Engineer: The target is an AA1-like domain-containing protein from Cyanophyceae.

Target sequence: MLLNSQHKIGIFLSCLATTTALNMPIASANPLDFRLHNHTRYTIVRIQVSDSRNTNWGPNLIQGNPLRPGEDTNINFNGPVNWCLFDIKAVFSDGDYGEKYEVNLCQITDFYFNP

Starting binder: QLSLDDLVDRLSNAYIFYTQNFKLLKQGELTPEEVQEAIRQRRLKRQQASSDDDDSRSKHGSISYKQNDNSEIRKAIRSYLERLQ

Folding the sequences together gives this model.
């Protein structure tokens, strides 16, 4: 009995499933990712995150998606991680702001602005 | 005046800052000039944040964060500082 065609297809599908299960990157967050929580009564219109070695604030990470009181959102990063200490700035709709320096984004899961 | 927790945070962050810079320097991903600049910028930022309290400002309340952290370096720093008492 020749099993080449079905055997090859079965082996191919099994290898793809196995390879996919073993080699598929888990759709996981970047180690720097965190959930941002706005527990204040003010809307956050800008979130900027900067490598602690740099004085420039980065781009607005919530451009077009202001974070209203009581809301939360994921802040996501791309690329390899070779640095863990970041400075974080939130700008509120009234022009006031909050800053926190040297946050270890490699170790946090959640970042809060509280009342 | 710094609490023990604040001092642990500051020393831990300093340790991470220098070790990561020197790791990147050793790997050829930073130049000595870039490391010197990073050190200078860190000093300037800490001078700007030179209140008695910490490295944070918020005019609309306070800032906190949740960690998955059982950091061995933080534990070692805390233990050392407690032995100095």
């Amino acid at each position: 009995m020749l099993l080449n065609s079905q055997h090859k297809i079965g082996i191919f599908l099994s290898c793809l499933a196995t390879t996919t299960a073993l080699n598929m990157p888990i759709a996981s967050a970047n180690p720097l990712d965190f959930r941002l929580h706005n527990h204040t009564r003010y809307t956050i219109v800008r979130i900027q995150v900067s490598d602690s070695r740099n004085t420039n604030w980065g781009p607005n990470l919530i451009q077009g998606n202001p974070l209203r009181p009581g809301e939360d959102t994921n802040i996501n990063f791309n690329g390899p991680v070779n640095w863990c200490l970041f400075d974080i700035k939130a700008v509120f709709s009234d022009g006031d702001y909050g800053e926190k320096y040297e946050v270890n984004l490699c170790q946090i899961t959640d970042f809060y602005f509280n009342p | 005046q710094l609490s023990l927790d604040d001092l642990v945070d500051r020393l831990s962050n300093a340790y991470i800052f220098y070790t990561q810079n020197f790791k990147l320097l050793k790997q050829g991903e930073l130049t000595p000039e870039e490391v010197q600049e990073a050190i200078r910028q860190r000093r300037l930022k800490r001078q700007q944040a030179s209140s008695d309290d910490d490295d944070s400002r918020s005019k609309h309340g306070s800032i906190s964060y949740k960690q998955n952290d059982n950091s061995e370096i933080r534990k070692a720093i805390r233990s050392y500082l407690e032995r100095l008492q």

Analyst: All structures and outcomes here are computed predictions, not laboratory measurements.

Engineer: Does Gln20→Glu/Arg46→Ser in the binder improve binding, or is it a liability?

Analyst: It's a predicted liability, so the starting design remains the parent. In helix 1, Glu20 still lies against target Trp83 but loses glutamine's hydrogen bond to the target's Cys84 backbone, perhaps because a carboxylate has no hydrogen to donate. In helix 2, Ser46 gives up a salt bridge to target Glu102. Either loss could be responsible.

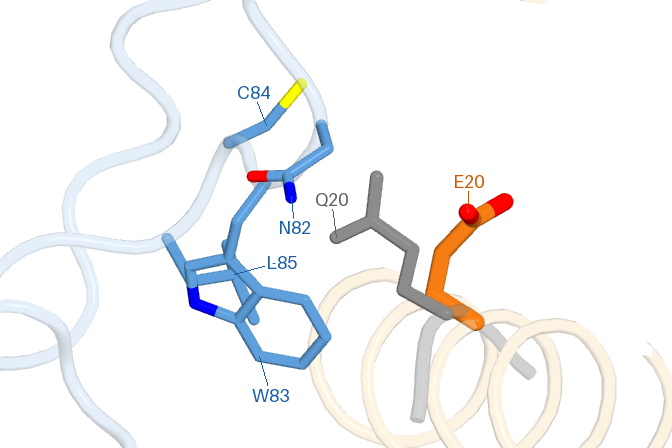
Gln20→Glu, with the old side chain gray, the new one orange, and target Asn82, Trp83, Cys84 and Leu85 blue. Dashes in these pictures mark polar contacts in a single prediction; the text counts only contacts that most of the models share.

Engineer: Does Lys66→Arg/Asp69→Val strengthen the binder's hold on the target?

Analyst: No, predicted binding gets far weaker. In the parent's strand, Lys66 pairs its backbone with target Thr109 and Asp110, while loop residue Asp69 has no lasting contact. The variant cannot be placed reliably on the target, so the contacts can't tell us which substitution hurts.

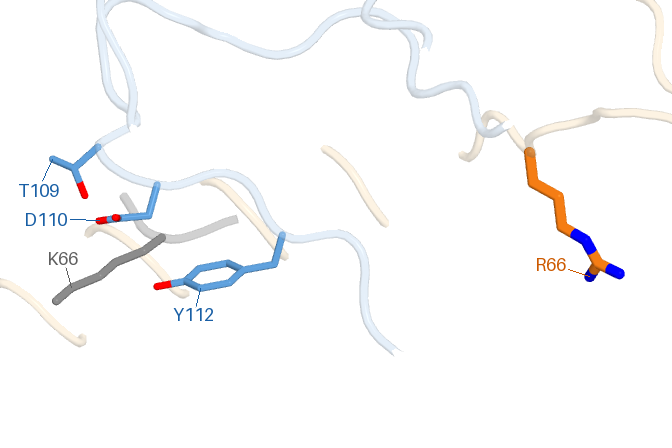
Lys66→Arg laid onto the parent's pose, beside target Thr109, Asp110 and Tyr112.

Engineer: Is Ser62→Leu likely to make the binder stickier?

Analyst: No, it's predicted to be much less sticky. This strand position keeps its backbone pairing with target Asn114, but the preceding binder loop loses contacts with target Tyr97, Lys100 and Tyr101. A bulkier side chain may disturb that loop, even though binder His60 gains contacts.

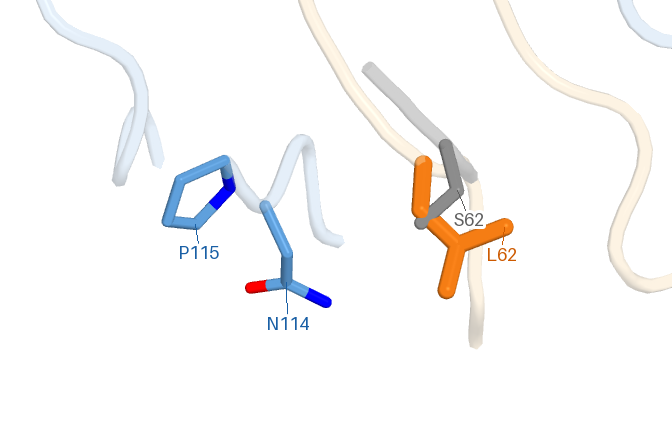
Ser62→Leu beside target Asn114 and Pro115.

Engineer: Does Asn21→Leu help binding or hurt it?

Analyst: It's predicted to help, and this variant becomes the parent. Both residues rest against target Trp83 from helix 1, but nonpolar leucine probably suits the indole ring better than an amide, which is costly to pull out of water. Nearby, binder Phe17 adds contact with target Leu85.

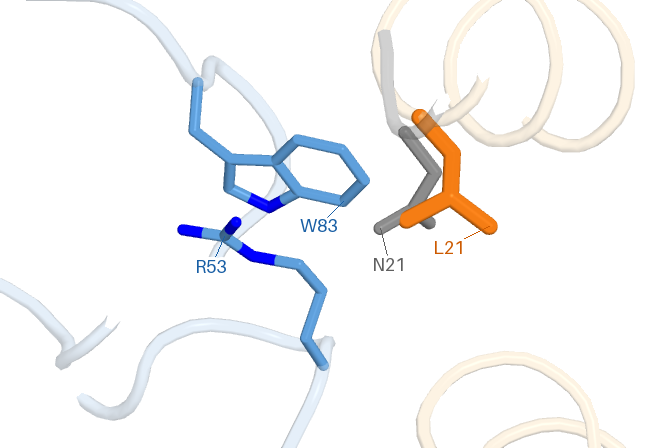
Asn21→Leu beside target Arg53 and Trp83.

Engineer: Does Glu29→Lys/His60→Lys tighten the hold?

Analyst: No, modelled binding stays roughly where it was, and the parent stands. Loop residue Lys29 only grazes target Asn82. Lys60, like histidine, lies against target Tyr42 and Phe92, and it replaces a hydrogen bond to target Asp94 with salt bridges to Asp94 and Asp96. Those may only repay the cost of stripping water from the charges.

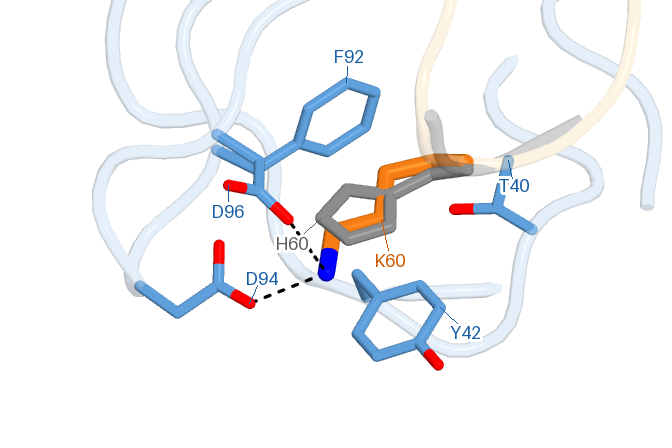
His60→Lys among target Tyr42, Phe92, Asp94 and Asp96.

Engineer: Should Phe17→Ala/Gln41→Tyr make the binder stickier?

Analyst: No, it's expected to be far less sticky. The parent's Phe17 reaches from helix 1 to target Arg53, Trp83 and Leu85, whereas Gln41 in helix 2 merely brushes the target. No dependable bound arrangement emerges for the variant. Removing the phenyl ring is a plausible cause, but the new tyrosine could contribute.

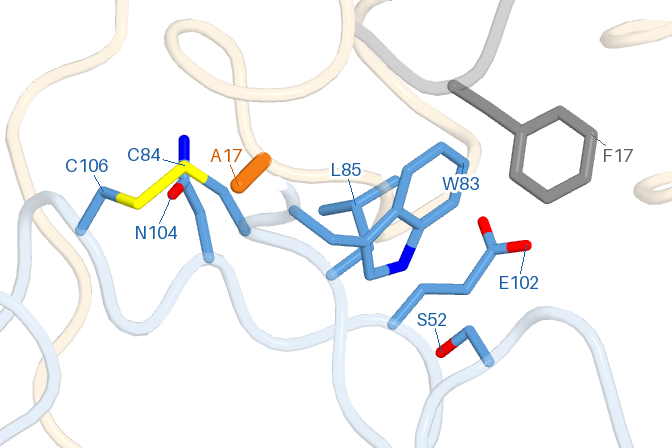
Phe17→Ala laid onto the parent's pose, near target Trp83, Cys84 and Leu85.

Engineer: Is Asp6→Glu an improvement or a liability?

Analyst: Neither; it's predicted to be neutral and isn't adopted. Neither acid makes sustained contact with the target from this helix 1 position. The binder's loop loses contacts with target Lys100 and Tyr101, at no apparent cost.

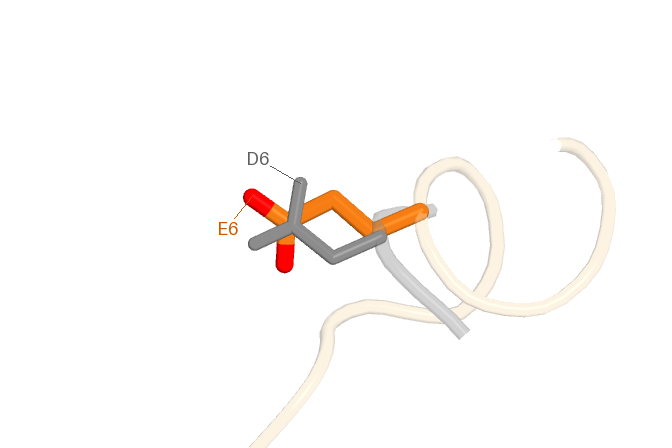
Asp6→Glu, with no target residue close enough to draw.

Engineer: Does Phe17→Asn/Gly61→Ala strengthen binding?

Analyst: No, computed binding is much weaker. The variant has no trustworthy placement on the target. Small, polar asparagine probably can't replace phenylalanine against target Trp83 and Leu85. However, the binder's Gly61, which skims target Asn114 and Pro115, may allow a loop shape that alanine resists, so the blame can't be divided.

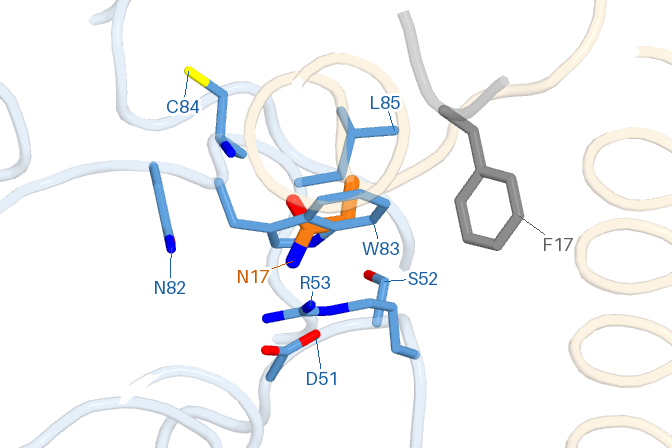
Phe17→Asn laid onto the parent's pose, near target Arg53, Trp83 and Leu85.

Engineer: Is the binder likely to be stickier with Ser71→Asp?

Analyst: No, the prediction is essentially unchanged, so the parent stays. Aspartate sits more fully against target Gln107 than this loop's serine does, but that extra polar contact seems to be worth little.

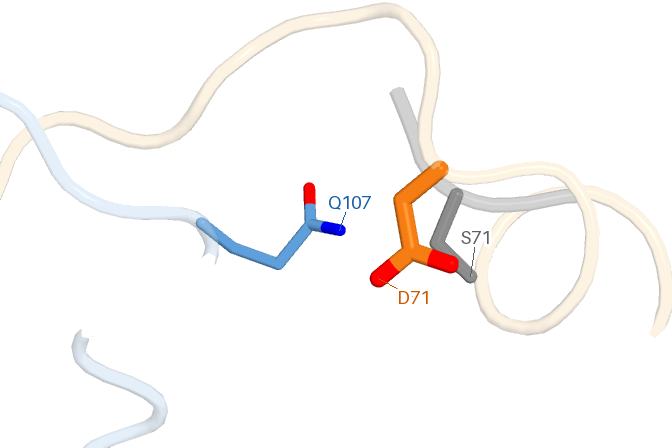
Ser71→Asp beside target Gln107.

Engineer: Does Arg57→Ile/Glu82→Arg improve binding or impair it?

Analyst: Neither, by prediction, and the pair isn't kept. Loop position 57 trades a backbone hydrogen bond with target Glu99 for nonpolar contact with target Phe92, Gly98 and Phe113, while its neighbours let go of target Lys100 and Tyr101. Gains and losses may cancel. Position 82, in the binder's helix 3, stays out of the interface.

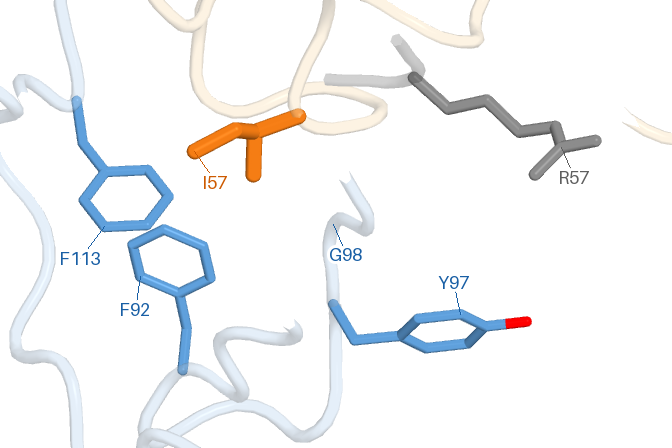
Arg57→Ile near target Phe92, Gly98 and Phe113, with the parent laid onto the new pose.

Engineer: Does Glu29→Ala/Thr31→Glu give a firmer hold?

Analyst: No, predicted binding stays about level, and the parent is retained. Neither loop position engages the target consistently before or after, which probably explains why moving a negative charge between them matters little.

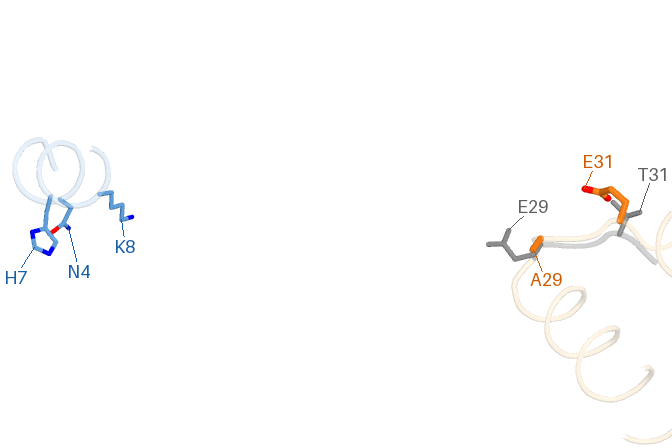
Glu29→Ala/Thr31→Glu with target Asn4, His7 and Lys8.

Engineer: Is Ser58→Phe/Gln67→His likely to make the binder stickier?

Analyst: Yes, it's predicted to be stickier, and both substitutions enter the parent. Where loop residue Ser58 hardly reaches the target, Phe58 covers target Phe92, Gly98 and Phe113. Glycine's lack of a side chain plausibly leaves room for a ring beside the two aromatics. In the binder's strand, position 67 moves from target Ile108 to Gln107, and binder Asn68 gains a hydrogen bond to the target's Cys106 backbone. Burying the ring is an appealing explanation, but neither substitution is tested alone.

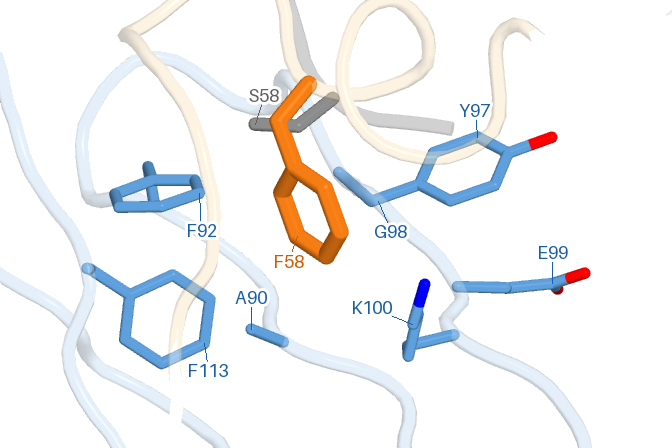
Ser58→Phe among target Ala90, Phe92, Gly98 and Phe113.

Engineer: Does Leu21→Tyr/Leu24→Glu improve binding, or is it a liability?

Analyst: It's a large predicted liability. Tyr21 loses leucine's contacts with target Arg53 and Trp83. Position 24 leaves target Asn82 to form a salt bridge with Arg53, and binder Gln20 loses its bond to target Cys84. The new charge pair apparently can't make up for the close fit of helix 1 with its two leucines.

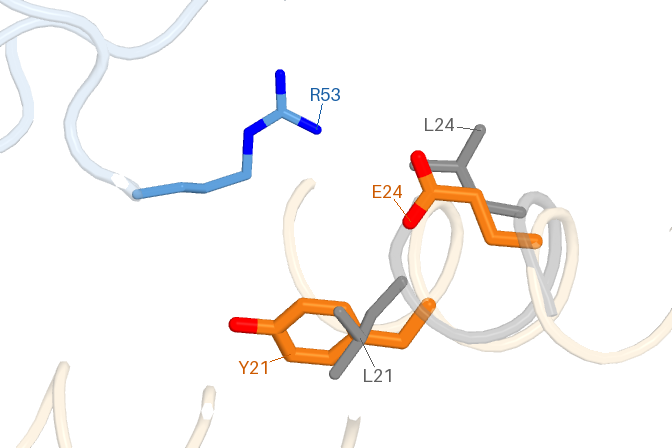
Leu21→Tyr/Leu24→Glu near target Arg53, with the parent laid onto the new pose.

Engineer: Does Gly61→Ile strengthen the binder's grip?

Analyst: No, modelled binding gets weaker. Unlike glycine, isoleucine settles against target Lys100, Phe111 and Phe113, but the binder shifts, losing the contact of its Asn13 with target Leu85 and the salt bridge from its Asp55 to target Lys100. Binder Ile63 occupies that same patch in the starting design, so Ile61 may be competing for a filled site.

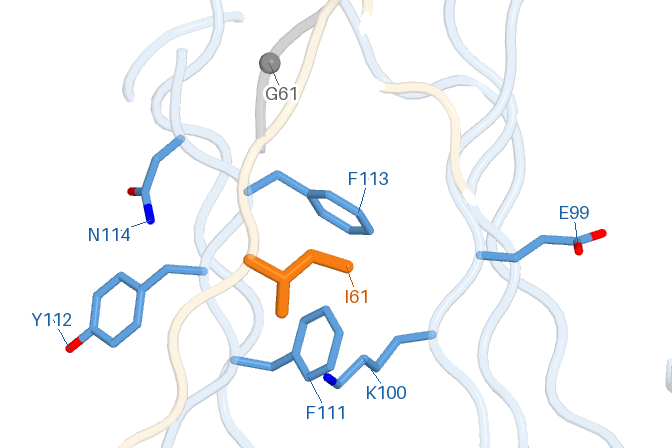
Gly61→Ile near target Lys100, Phe111 and Phe113, with the parent laid onto the new pose.

Engineer: Would Asp6→Glu/Lys59→Pro make it stickier?

Analyst: Yes, it's expected to be stickier, and both are carried forward. Lys59 forms a salt bridge with target Asp96; Pro59 instead lies across target Phe92, Asp96, Tyr97 and Gly98, and binder Phe58 now also reaches target Ala90. Since Asp6→Glu alone is neutral in an earlier parent, proline probably supplies the gain, perhaps by stiffening the loop in a shape that fits.

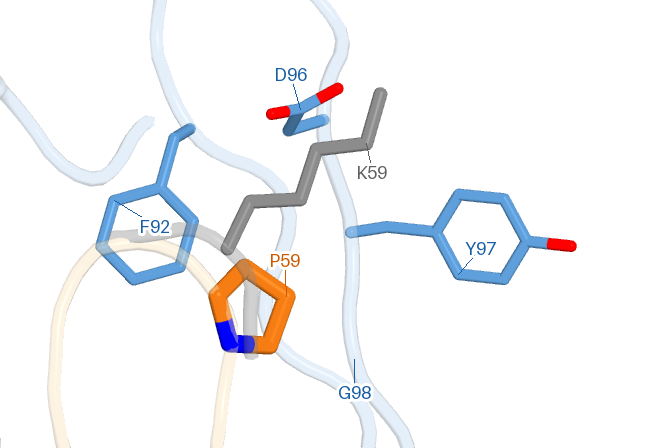
Lys59→Pro against target Phe92, Asp96, Tyr97 and Gly98.

Engineer: Is Arg42→His/Ser62→Thr a help or a hindrance?

Analyst: A severe hindrance, according to the prediction. In helix 2, the shorter, mostly uncharged histidine loses arginine's salt bridge to target Glu102. Thr62 keeps its backbone bond with target Asn114, but the binder moves, and helix 1 loses contacts with target Trp83, Leu85 and Glu102. The missing bridge may matter, and so may added bulk at 62, as with leucine.

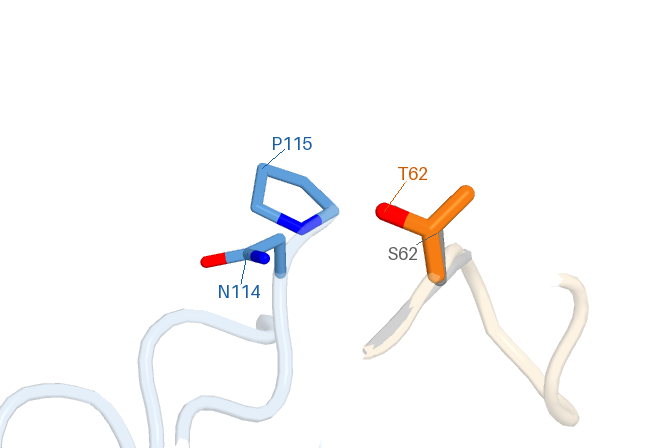
Ser62→Thr beside target Asn114 and Pro115.

Engineer: Does Lys45→Gly/Arg46→Met strengthen the hold?

Analyst: No, predicted binding weakens. The parent's Lys45 donates hydrogen bonds to the target backbone at Ser52 and Asn54 and pairs with target Asp87. Glycine loses all of that and may also loosen helix 2. Met46 leans on target Glu102, which Arg46 scarcely reaches in this parent, but any benefit appears too small to compensate.

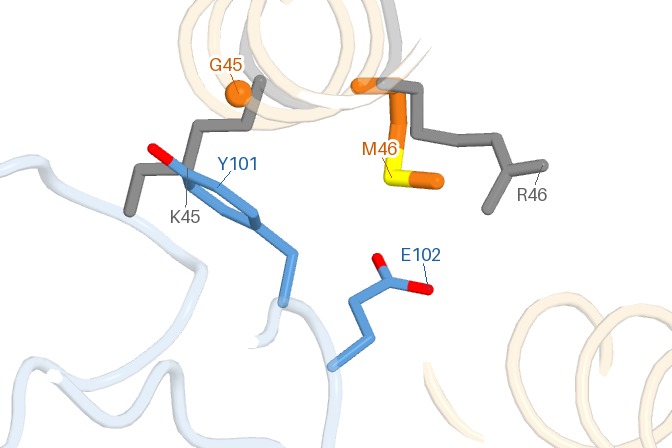
Lys45→Gly/Arg46→Met near target Tyr101 and Glu102, with the parent laid onto the new pose.

Engineer: Which design comes out best overall?

Analyst: The one carrying Asp6→Glu/Asn21→Leu/Ser58→Phe/Lys59→Pro/Gln67→His. It's predicted to bind far better than the start, with a confidently modelled interface.

Final binder: QLSLDELVDRLSNAYIFYTQLFKLLKQGELTPEEVQEAIRQRRLKRQQASSDDDDSRFPHGSISYKHNDNSEIRKAIRSYLERLQ

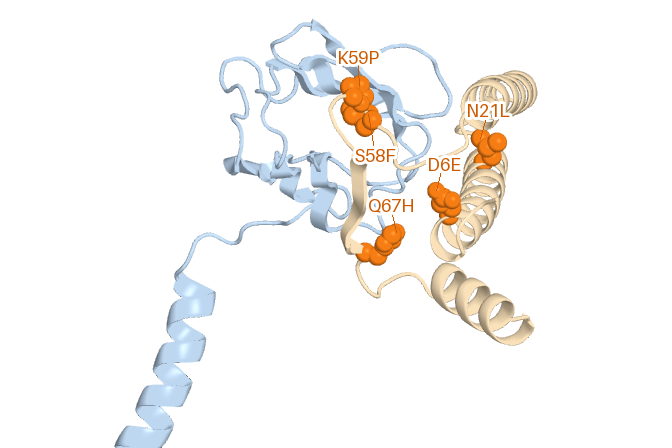
The final complex, with the target pale blue, the binder pale orange and the side chains that differ from the start as orange spheres.

Engineer: What does this target want from a binder?

Analyst: The predictions favor nonpolar side chains on two patches. Binder Phe17 and Leu21 cover the area around target Trp83. Around target Phe92, Gly98 and Phe113, the preferred binder loop has an aromatic ring at 58 and proline at 59.

Polar contacts appear to position these groups. The binder's amides Asn13 and Gln20 bond to the target backbone, and its positive Arg42 and Lys45 meet target Glu102 and Asp87, respectively. Binder residues 62 to 66 pair with the target strand from Thr109 to Asn114, laying Ile63 and Tyr65 against target Phe111.

The predictions argue against bulk at binder positions 61 and 62. Less certainly, because those substitutions come in pairs, they discourage removing Phe17, Gln20, Arg42 or Lys45, replacing the leucines at 21 and 24 with more polar residues, or combining Arg66 with Val69. New salt bridges and changes away from the interface bring no dependable predicted gain, so judge each added contact by what it displaces.